Editing a minibinder against Colwellia CyaY

The target was the iron-sulfur cluster assembly protein CyaY from Colwellia: MNDSQYNLLADEIILQIEEAIEDCGTDIDYEGVGGMLTLTFKSGSKVIINKQAPLQEIWVATKFNGHHFQCEDGQWTDKRGGGELWQFLSKAISIQADTEITISAG

The starting binder was a 94-residue miniprotein: NELISEEALEQILEEMQQFLQNVLKVLEKLDDEELEDFILEWVKDNFEDLFERLAPKMSEEQKKRFREVIERLAEEMEEFREEQKEERRRRRRR

Predicted structure:
Amino acid sequence: MNDSQYNLLADEIILQIEEAIEDCGTDIDYEGVGGMLTLTFKSGSKVIINKQAPLQEIWVATKFNGHHFQCEDGQWTDKRGGGELWQFLSKAISIQADTEITISAG
Amino acid sequence: NELISEEALEQILEEMQQFLQNVLKVLEKLDDEELEDFILEWVKDNFEDLFERLAPKMSEEQKKRFREVIERLAEEMEEFREEQKEERRRRRRR
């Protein structure tokens, strides 16, 4: 995957996450700065999603752990235990928002 | 194992530095010491994890350079913490 393909896919997933957070029905603030998307929960805790272009990855850190996701065949996965990105985010967000939330690309 | 190129390493190190600068800008506007500490620890852990993930793909010289950048960025985070503590003291003493 070349740099242009990576940036297109990474920008797309960041936008999809923002849209999913707006649509999830729970009060979660988000802010984007220079390729970094920060989610802020009522507790004050954070989830940070960051583009890592040199590795062609998306970095995600929660209050408890962090994983690095790679895009293969249109799916973002972390081979080191994070699994599929949307499932990982849904789990982390549900814990930090203290309510069950499922988000997806659409 | 395939070694990363010098160009790829340089770009990774530059992005680490830019990432920290973006985080520090967010933290300057935040008046919450506990949250500031959490975020800075996360950044530090992230840099260490990145080093561990890339270490099999780096030469000994590349590892040394990577570690030097991690140390410099950690010092910058400590300086930021000290500056924030001083600023909070000044506001409370007034």
């Amino acid at each position: 995957m070349n740099d242009s393909q990576y940036n297109l896919l990474a920008d797309e997933i960041i936008l999809q996450i923002e849209e999913a957070i707006e649509d999830c029905g729970t009060d979660i603030d988000y802010e984007g700065v220079g390729g970094m998307l920060t989610l802020t929960f009522k507790s004050g805790s954070k989830v940070i999603i960051n583009k890592q272009a040199p590795l062609q990855e998306i970095w995600v850190a929660t209050k408890f752990n962090g994983h690095h996701f790679q895009c293969e065949d249109g799916q973002w996965t972390d081979k080191r235990g994070g699994g599929e990105l949307w499932q990982f985010l849904s789990k982390a967000i549900s814990i930090q928002a203290d309510t069950e939330i499922t988000i997806s690309a659409g | 194992n395939e070694l990363i190129s010098e160009e790829a390493l340089e770009q990774i190190l530059e992005e680490m530095q830019q990432f920290l600068q973006n985080v520090l800008k967010v933290l300057e506007k935040l008046d919450d010491e506990e949250l500031e500490d959490f975020i800075l620890e996360w950044v530090k852990d992230n840099f260490e994890d990145l080093f561990e993930r890339l270490a099999p793909k780096m030469s000994e010289e590349q590892k040394k350079r990577f570690r030097e950048v991690i140390e410099r960025l950690a010092e910058e985070m400590e300086e930021f913490r000290e500056e924030q503590k001083e600023e909070r003291r000044r506001r409370r003493r007034r």

The site was a face of the target's sheet, where M36, I48 and W59 offered nonpolar surface. The target's P54 and L55 lay at one edge, and its K46 and K63 at another. The binder lay across this face with two helices. All the structures here were predicted, and binding was judged from those predictions rather than measured. Each round edited the current lead, initially the starting binder.

Round 1 tried V23->I in the binder's first helix, where valine rested on the target's M36. The predicted hold was neither tighter nor looser, so the edit was dropped. Isoleucine also reached the target's I48, but the binder's F19 lost M36, perhaps an even trade.

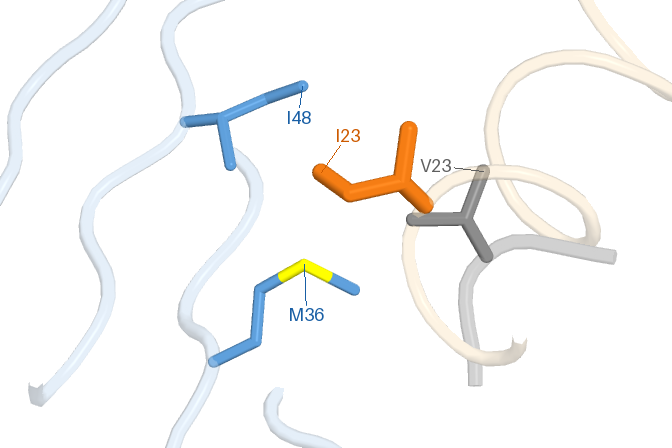
V23->I near the target's M36 and I48, with the old side chain gray, the new one orange and target residues blue. Only one of the repeated predictions is pictured each time, with dashes for its possible hydrogen bonds; only those that persist from model to model count as bonds in the text.

Round 2 paired V26->A in the first helix with F38->Q in the second. Valine had grazed the target's V33 and M36, and phenylalanine had leaned on its K63. Predicted binding was higher, and this became the current lead. A26 hydrogen-bonded through its backbone to the target's K46, and Q38 bonded to the backbone of the target's F64. The binder's W42 also gained the target's T62 and F64. Less bulk may have let the helices settle closer, though neither edit was tested alone.

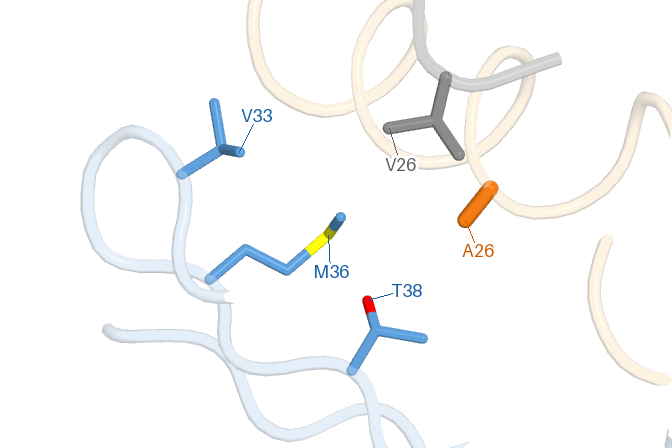
V26->A beside the target's V33, M36 and T38.

Round 3 combined D32->Q, in the loop between those helices, with V43->A in the second helix. Aspartate had only brushed the target's K63, while valine sat against its W59. Compared with the current lead, the pair produced far looser predicted binding and was discarded. The binder could no longer be placed with confidence, leaving no contacts to interpret. Losing either a negative charge near lysine or nonpolar cover for tryptophan might have been responsible.

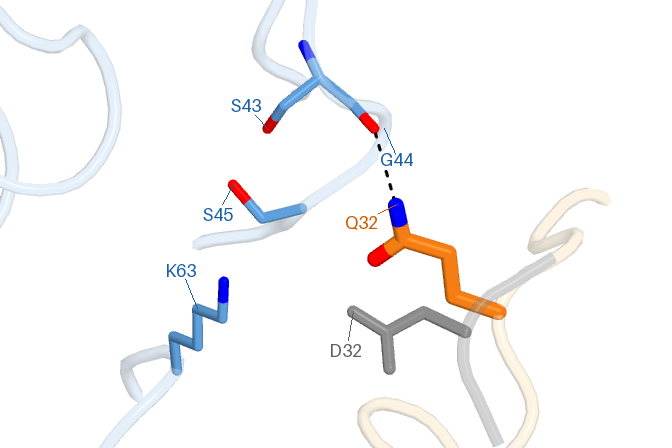
D32->Q near the target's S43, G44, S45 and K63.

Round 4 made F19->L and W42->L, one in each helix. Phenylalanine had touched the target's M36, N50 and W59, and tryptophan had spread over its W59 and the stretch from A61 to N65. The prediction flagged a large affinity gain, making this the current lead. L19 kept the target's N50 and W59, and L42 just its A61 and N65. Meanwhile the binder's L27 reached the target's K46, and the binder's L30 met the target's G44. Perhaps one or both rings had hindered the overall fit despite touching so much.

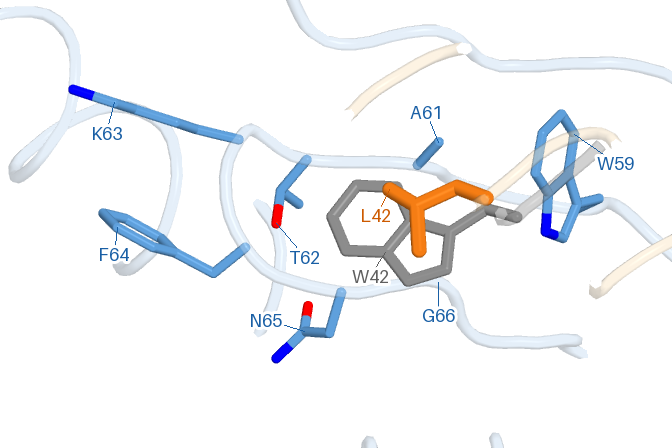
W42->L among the target's W59 and A61 through G66.

Round 5 tried L19->V and L27->F in the first helix, where the leucines lay on the target's N50 and W59, and on its K46, respectively. The modelled hold was looser, and the pair was set aside. F27 still met the target's K46, but V19 touched only its M36. Valine was plausibly too short to reach the tryptophan, though the new ring at 27 could also have contributed.

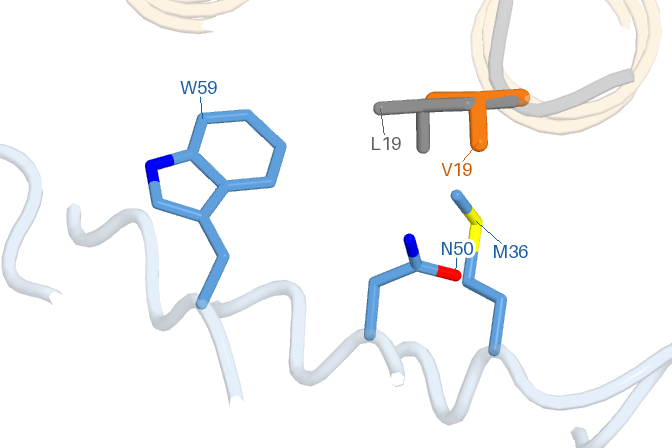
L19->V near the target's M36, N50 and W59.

Round 6 tested V23->M, with valine now touching the target's M36 and I48. Predicted binding was far lower, so valine stayed. Methionine kept only I48, and on the second helix the binder's L42 lost the target's A61 while its D49 lost the target's H68. Since isoleucine had been tolerated earlier, this spot may suit a compact, branched side chain, with a longer one disturbing the fit.

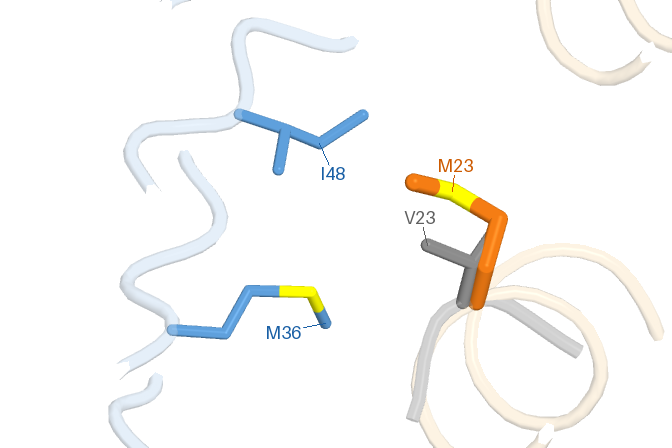
V23->M beside the target's M36 and I48.

Round 7 lengthened two second-helix residues with N46->Q and D49->E. Asparagine had hydrogen-bonded to the target's Q52 and H68 and touched its W59, while aspartate met its H68 and formed a salt bridge with its R80. Against the current lead, computed binding was about equivalent, and neither edit was kept. Those interactions survived, and Q46 added a hydrogen bond to W59, but the binder's V43 lost that tryptophan. The chemistry apparently mattered more than the length.

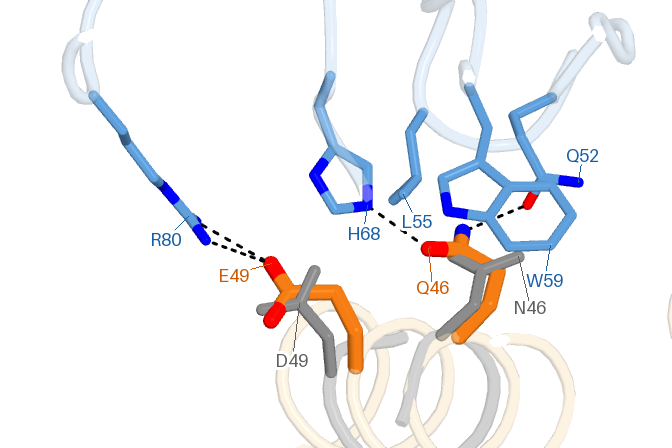
N46->Q and D49->E near the target's Q52, L55, W59, H68 and R80.

Round 8 made L19->M, again replacing the leucine on the target's N50 and W59. The prediction suggested little effect on affinity, and leucine remained. Methionine held both partners, and the binder's L42 picked up W59. Another flexible, nonpolar side chain with enough reach evidently could do the same job.

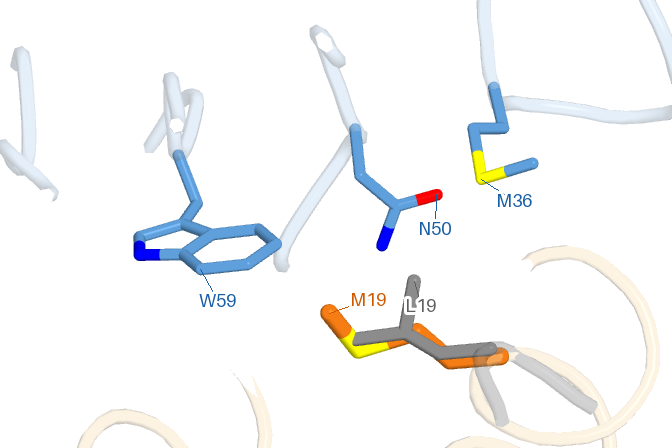
L19->M near the target's M36, N50 and W59.

Round 9 tried L35->E in the second helix, where leucine lay against the target's S45 and K63. The predicted hold was tighter, and this became the current lead. Glutamate kept both contacts and hydrogen-bonded to the backbone of the target's K46. The binder's D32 formed a salt bridge with K63, and its Q38 regained a lapsed bond to the target's F64, although the binder's V23, L27 and L30 each lost a contact. An acid probably suited this lysine-flanked edge better than a hydrocarbon did.

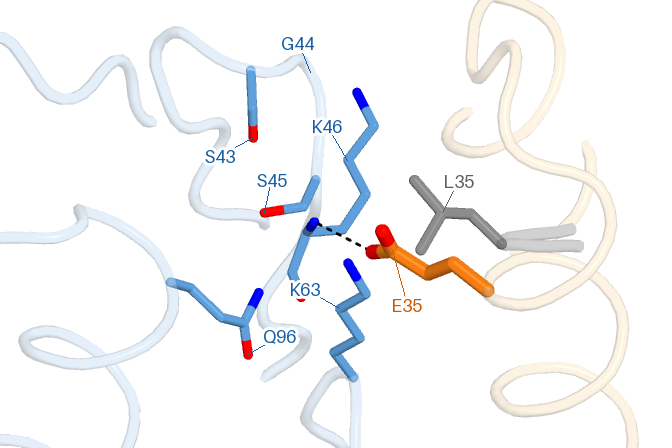
L35->E among the target's S43, G44, S45, K46, K63 and Q96.

Round 10 tested I39->M in the second helix, where isoleucine rested on the target's K46. Predicted binding was steady, and the edit was not adopted. Methionine lay on the target's I48 and A61 instead, while the binder's L42 lost the target's G66. One nonpolar contact seemed about as useful as another here.

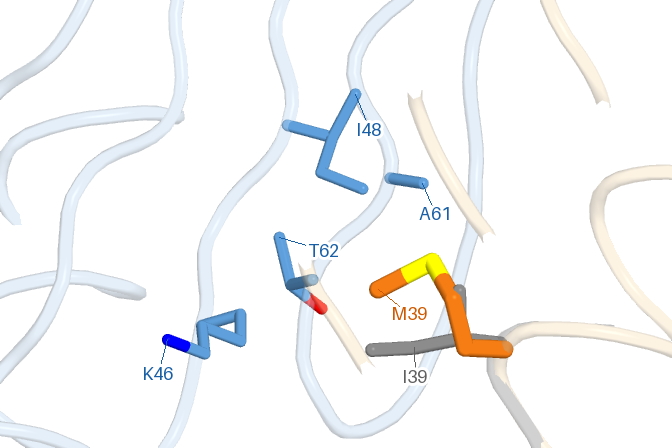
I39->M near the target's K46, I48, A61 and T62.

Round 11 combined L19->Y with I39->V, replacing the leucine on the target's N50 and W59 and the isoleucine on its K46. The pair produced looser modelled binding than the current lead and was dropped. Tyrosine kept leucine's partners and added the target's M36, but valine left K46 and only skimmed the target's I48 and T62. Either a bulky ring at 19 or a shortfall at 39 could explain the loss.

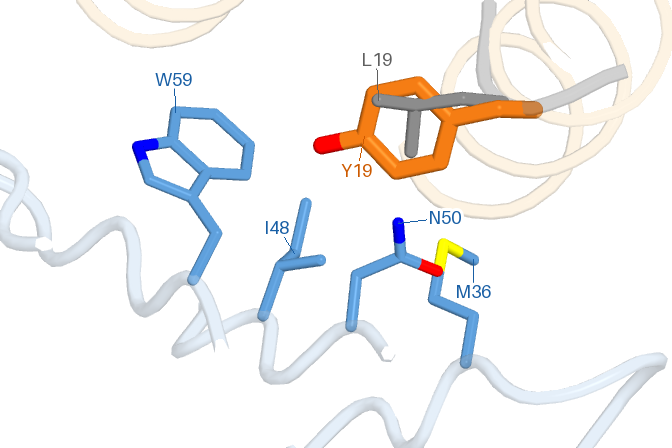
L19->Y near the target's M36, I48, N50 and W59.

Round 12 made N22->F in the first helix, where asparagine touched the target's M36. No real affinity change was predicted, so asparagine stayed. The ring spread across the target's V33, M36, L37 and T38, and the binder's L54 reached the target's P54 and L55. The contacts did not explain why this extra packing brought no benefit.

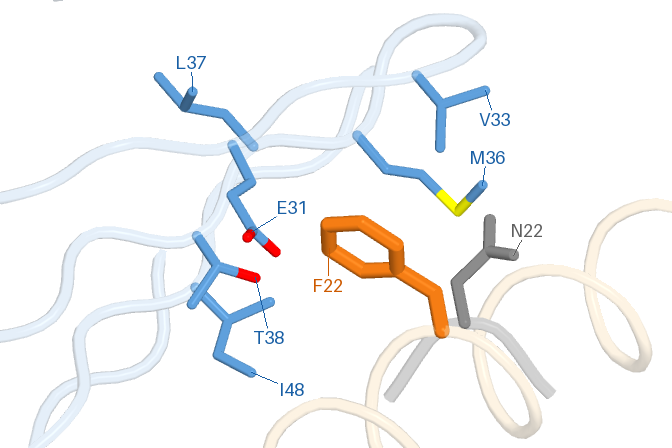
N22->F near the target's E31, V33, M36, L37, T38 and I48.

Round 13 paired I39->M with R53->K in the second helix. Isoleucine had touched the target's K46, while arginine lay on its L55 and formed a salt bridge with its E57, close to its like-charged R80. The computed hold scarcely changed, and the current lead stood. Methionine again moved to the target's I48 and A61, and lysine reproduced arginine's contacts, suggesting that either positive side chain could serve.

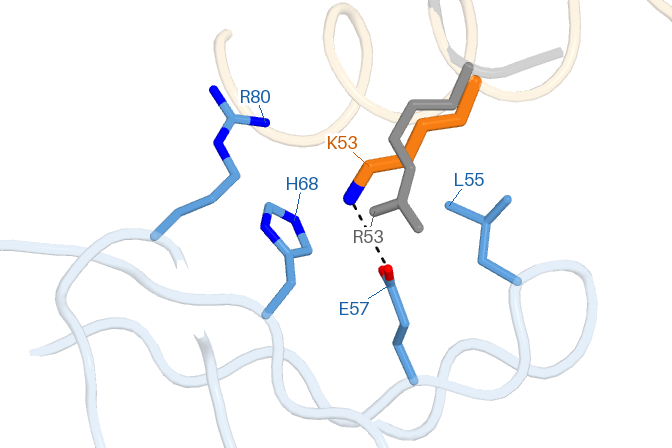
R53->K near the target's L55, E57, H68 and R80.

Round 14 tried E35->D and V43->T in the second helix. Glutamate had touched the target's S45 and K63 and bonded to its K46 backbone, and valine had rested on its W59. For this pair, predicted binding held level, and neither edit was retained. Aspartate lost the backbone bond but took over the K63 salt bridge from the binder's D32. Threonine, shaped much like valine, stayed on W59. Negative charge at 35 may therefore have counted for more than any particular bond.

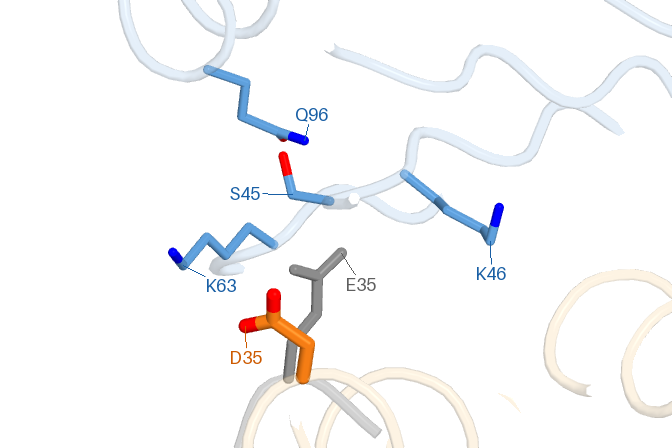
E35->D near the target's S45, K46, K63 and Q96.

Round 15 combined L30->V in the loop with Q38->M in the second helix. Leucine had grazed the target's G44 and S45, and glutamine had bonded to the backbone of its F64. Expected binding was comparable to that of the current lead, which remained in place. Valine met the target's K46, and methionine lay against F64, so new packing may have offset the lost hydrogen bond.

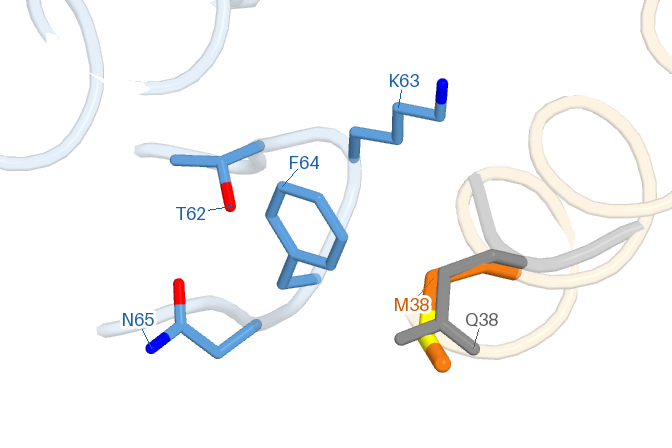
Q38->M beside the target's T62, K63, F64 and N65.

Round 16 paired R53->K with M58->L. Arginine had touched the target's L55 and paired with its E57, while methionine, in a later loop, had no lasting target contact. The prediction pointed to essentially unchanged affinity, and the pair was not kept. Lysine again preserved arginine's contacts and leucine stayed clear of the target, which probably explains the small effect.

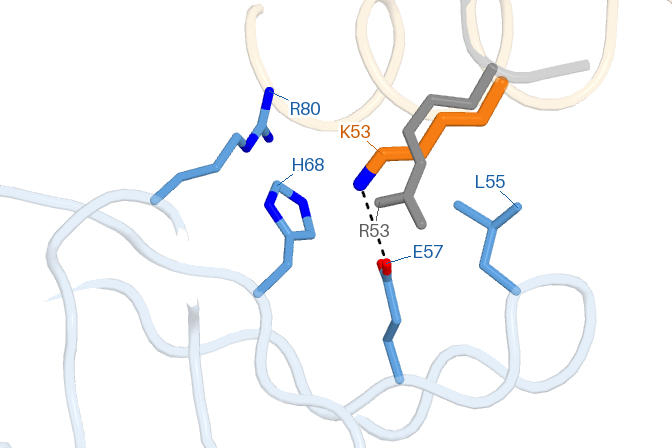
R53->K with the target's L55, E57, H68 and R80.

The best design overall came from round 9 and carried F19->L, V26->A, L35->E, F38->Q and W42->L. Its interface was confidently modelled, and its predicted binding was far better than at the start.

Its sequence was: NELISEEALEQILEEMQQLLQNVLKALEKLDDEEEEDQILELVKDNFEDLFERLAPKMSEEQKKRFREVIERLAEEMEEFREEQKEERRRRRRR

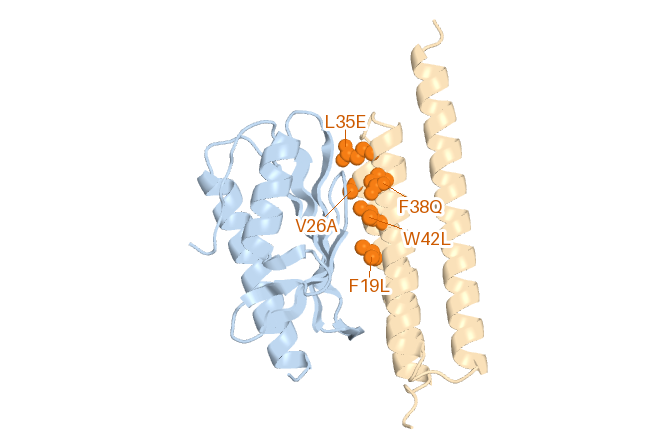
The final complex, with the target pale blue, the binder pale orange and side chains that differ from the start as orange spheres.

For this target, the predictions favored moderately sized nonpolar side chains over the sheet. That meant leucine or methionine at binder position 19 and valine or threonine at 43, both on the target's W59, along with compact valine at 23, isoleucine or methionine at 39, and leucine at 42. The binder's I12 and L50 covered the target's P54 and L55, though neither was varied.

Around that center, the predictions favored complementary polar chemistry: acids at binder positions 32 and 35 near the target's K63, an amide at 46 for its Q52 and H68, an acid at 49 for its R80, and a positive charge at 53 for its E57. Alanine at 26 and glutamine at 38 helped as a pair.

The clearest thing to avoid was methionine at binder position 23. Valine or tyrosine at 19, phenylalanine at 27, glutamine at 32, valine at 39 and alanine at 43 were suspect, but appeared only in paired edits. Large rings that simply touched more of the target brought no predicted advantage.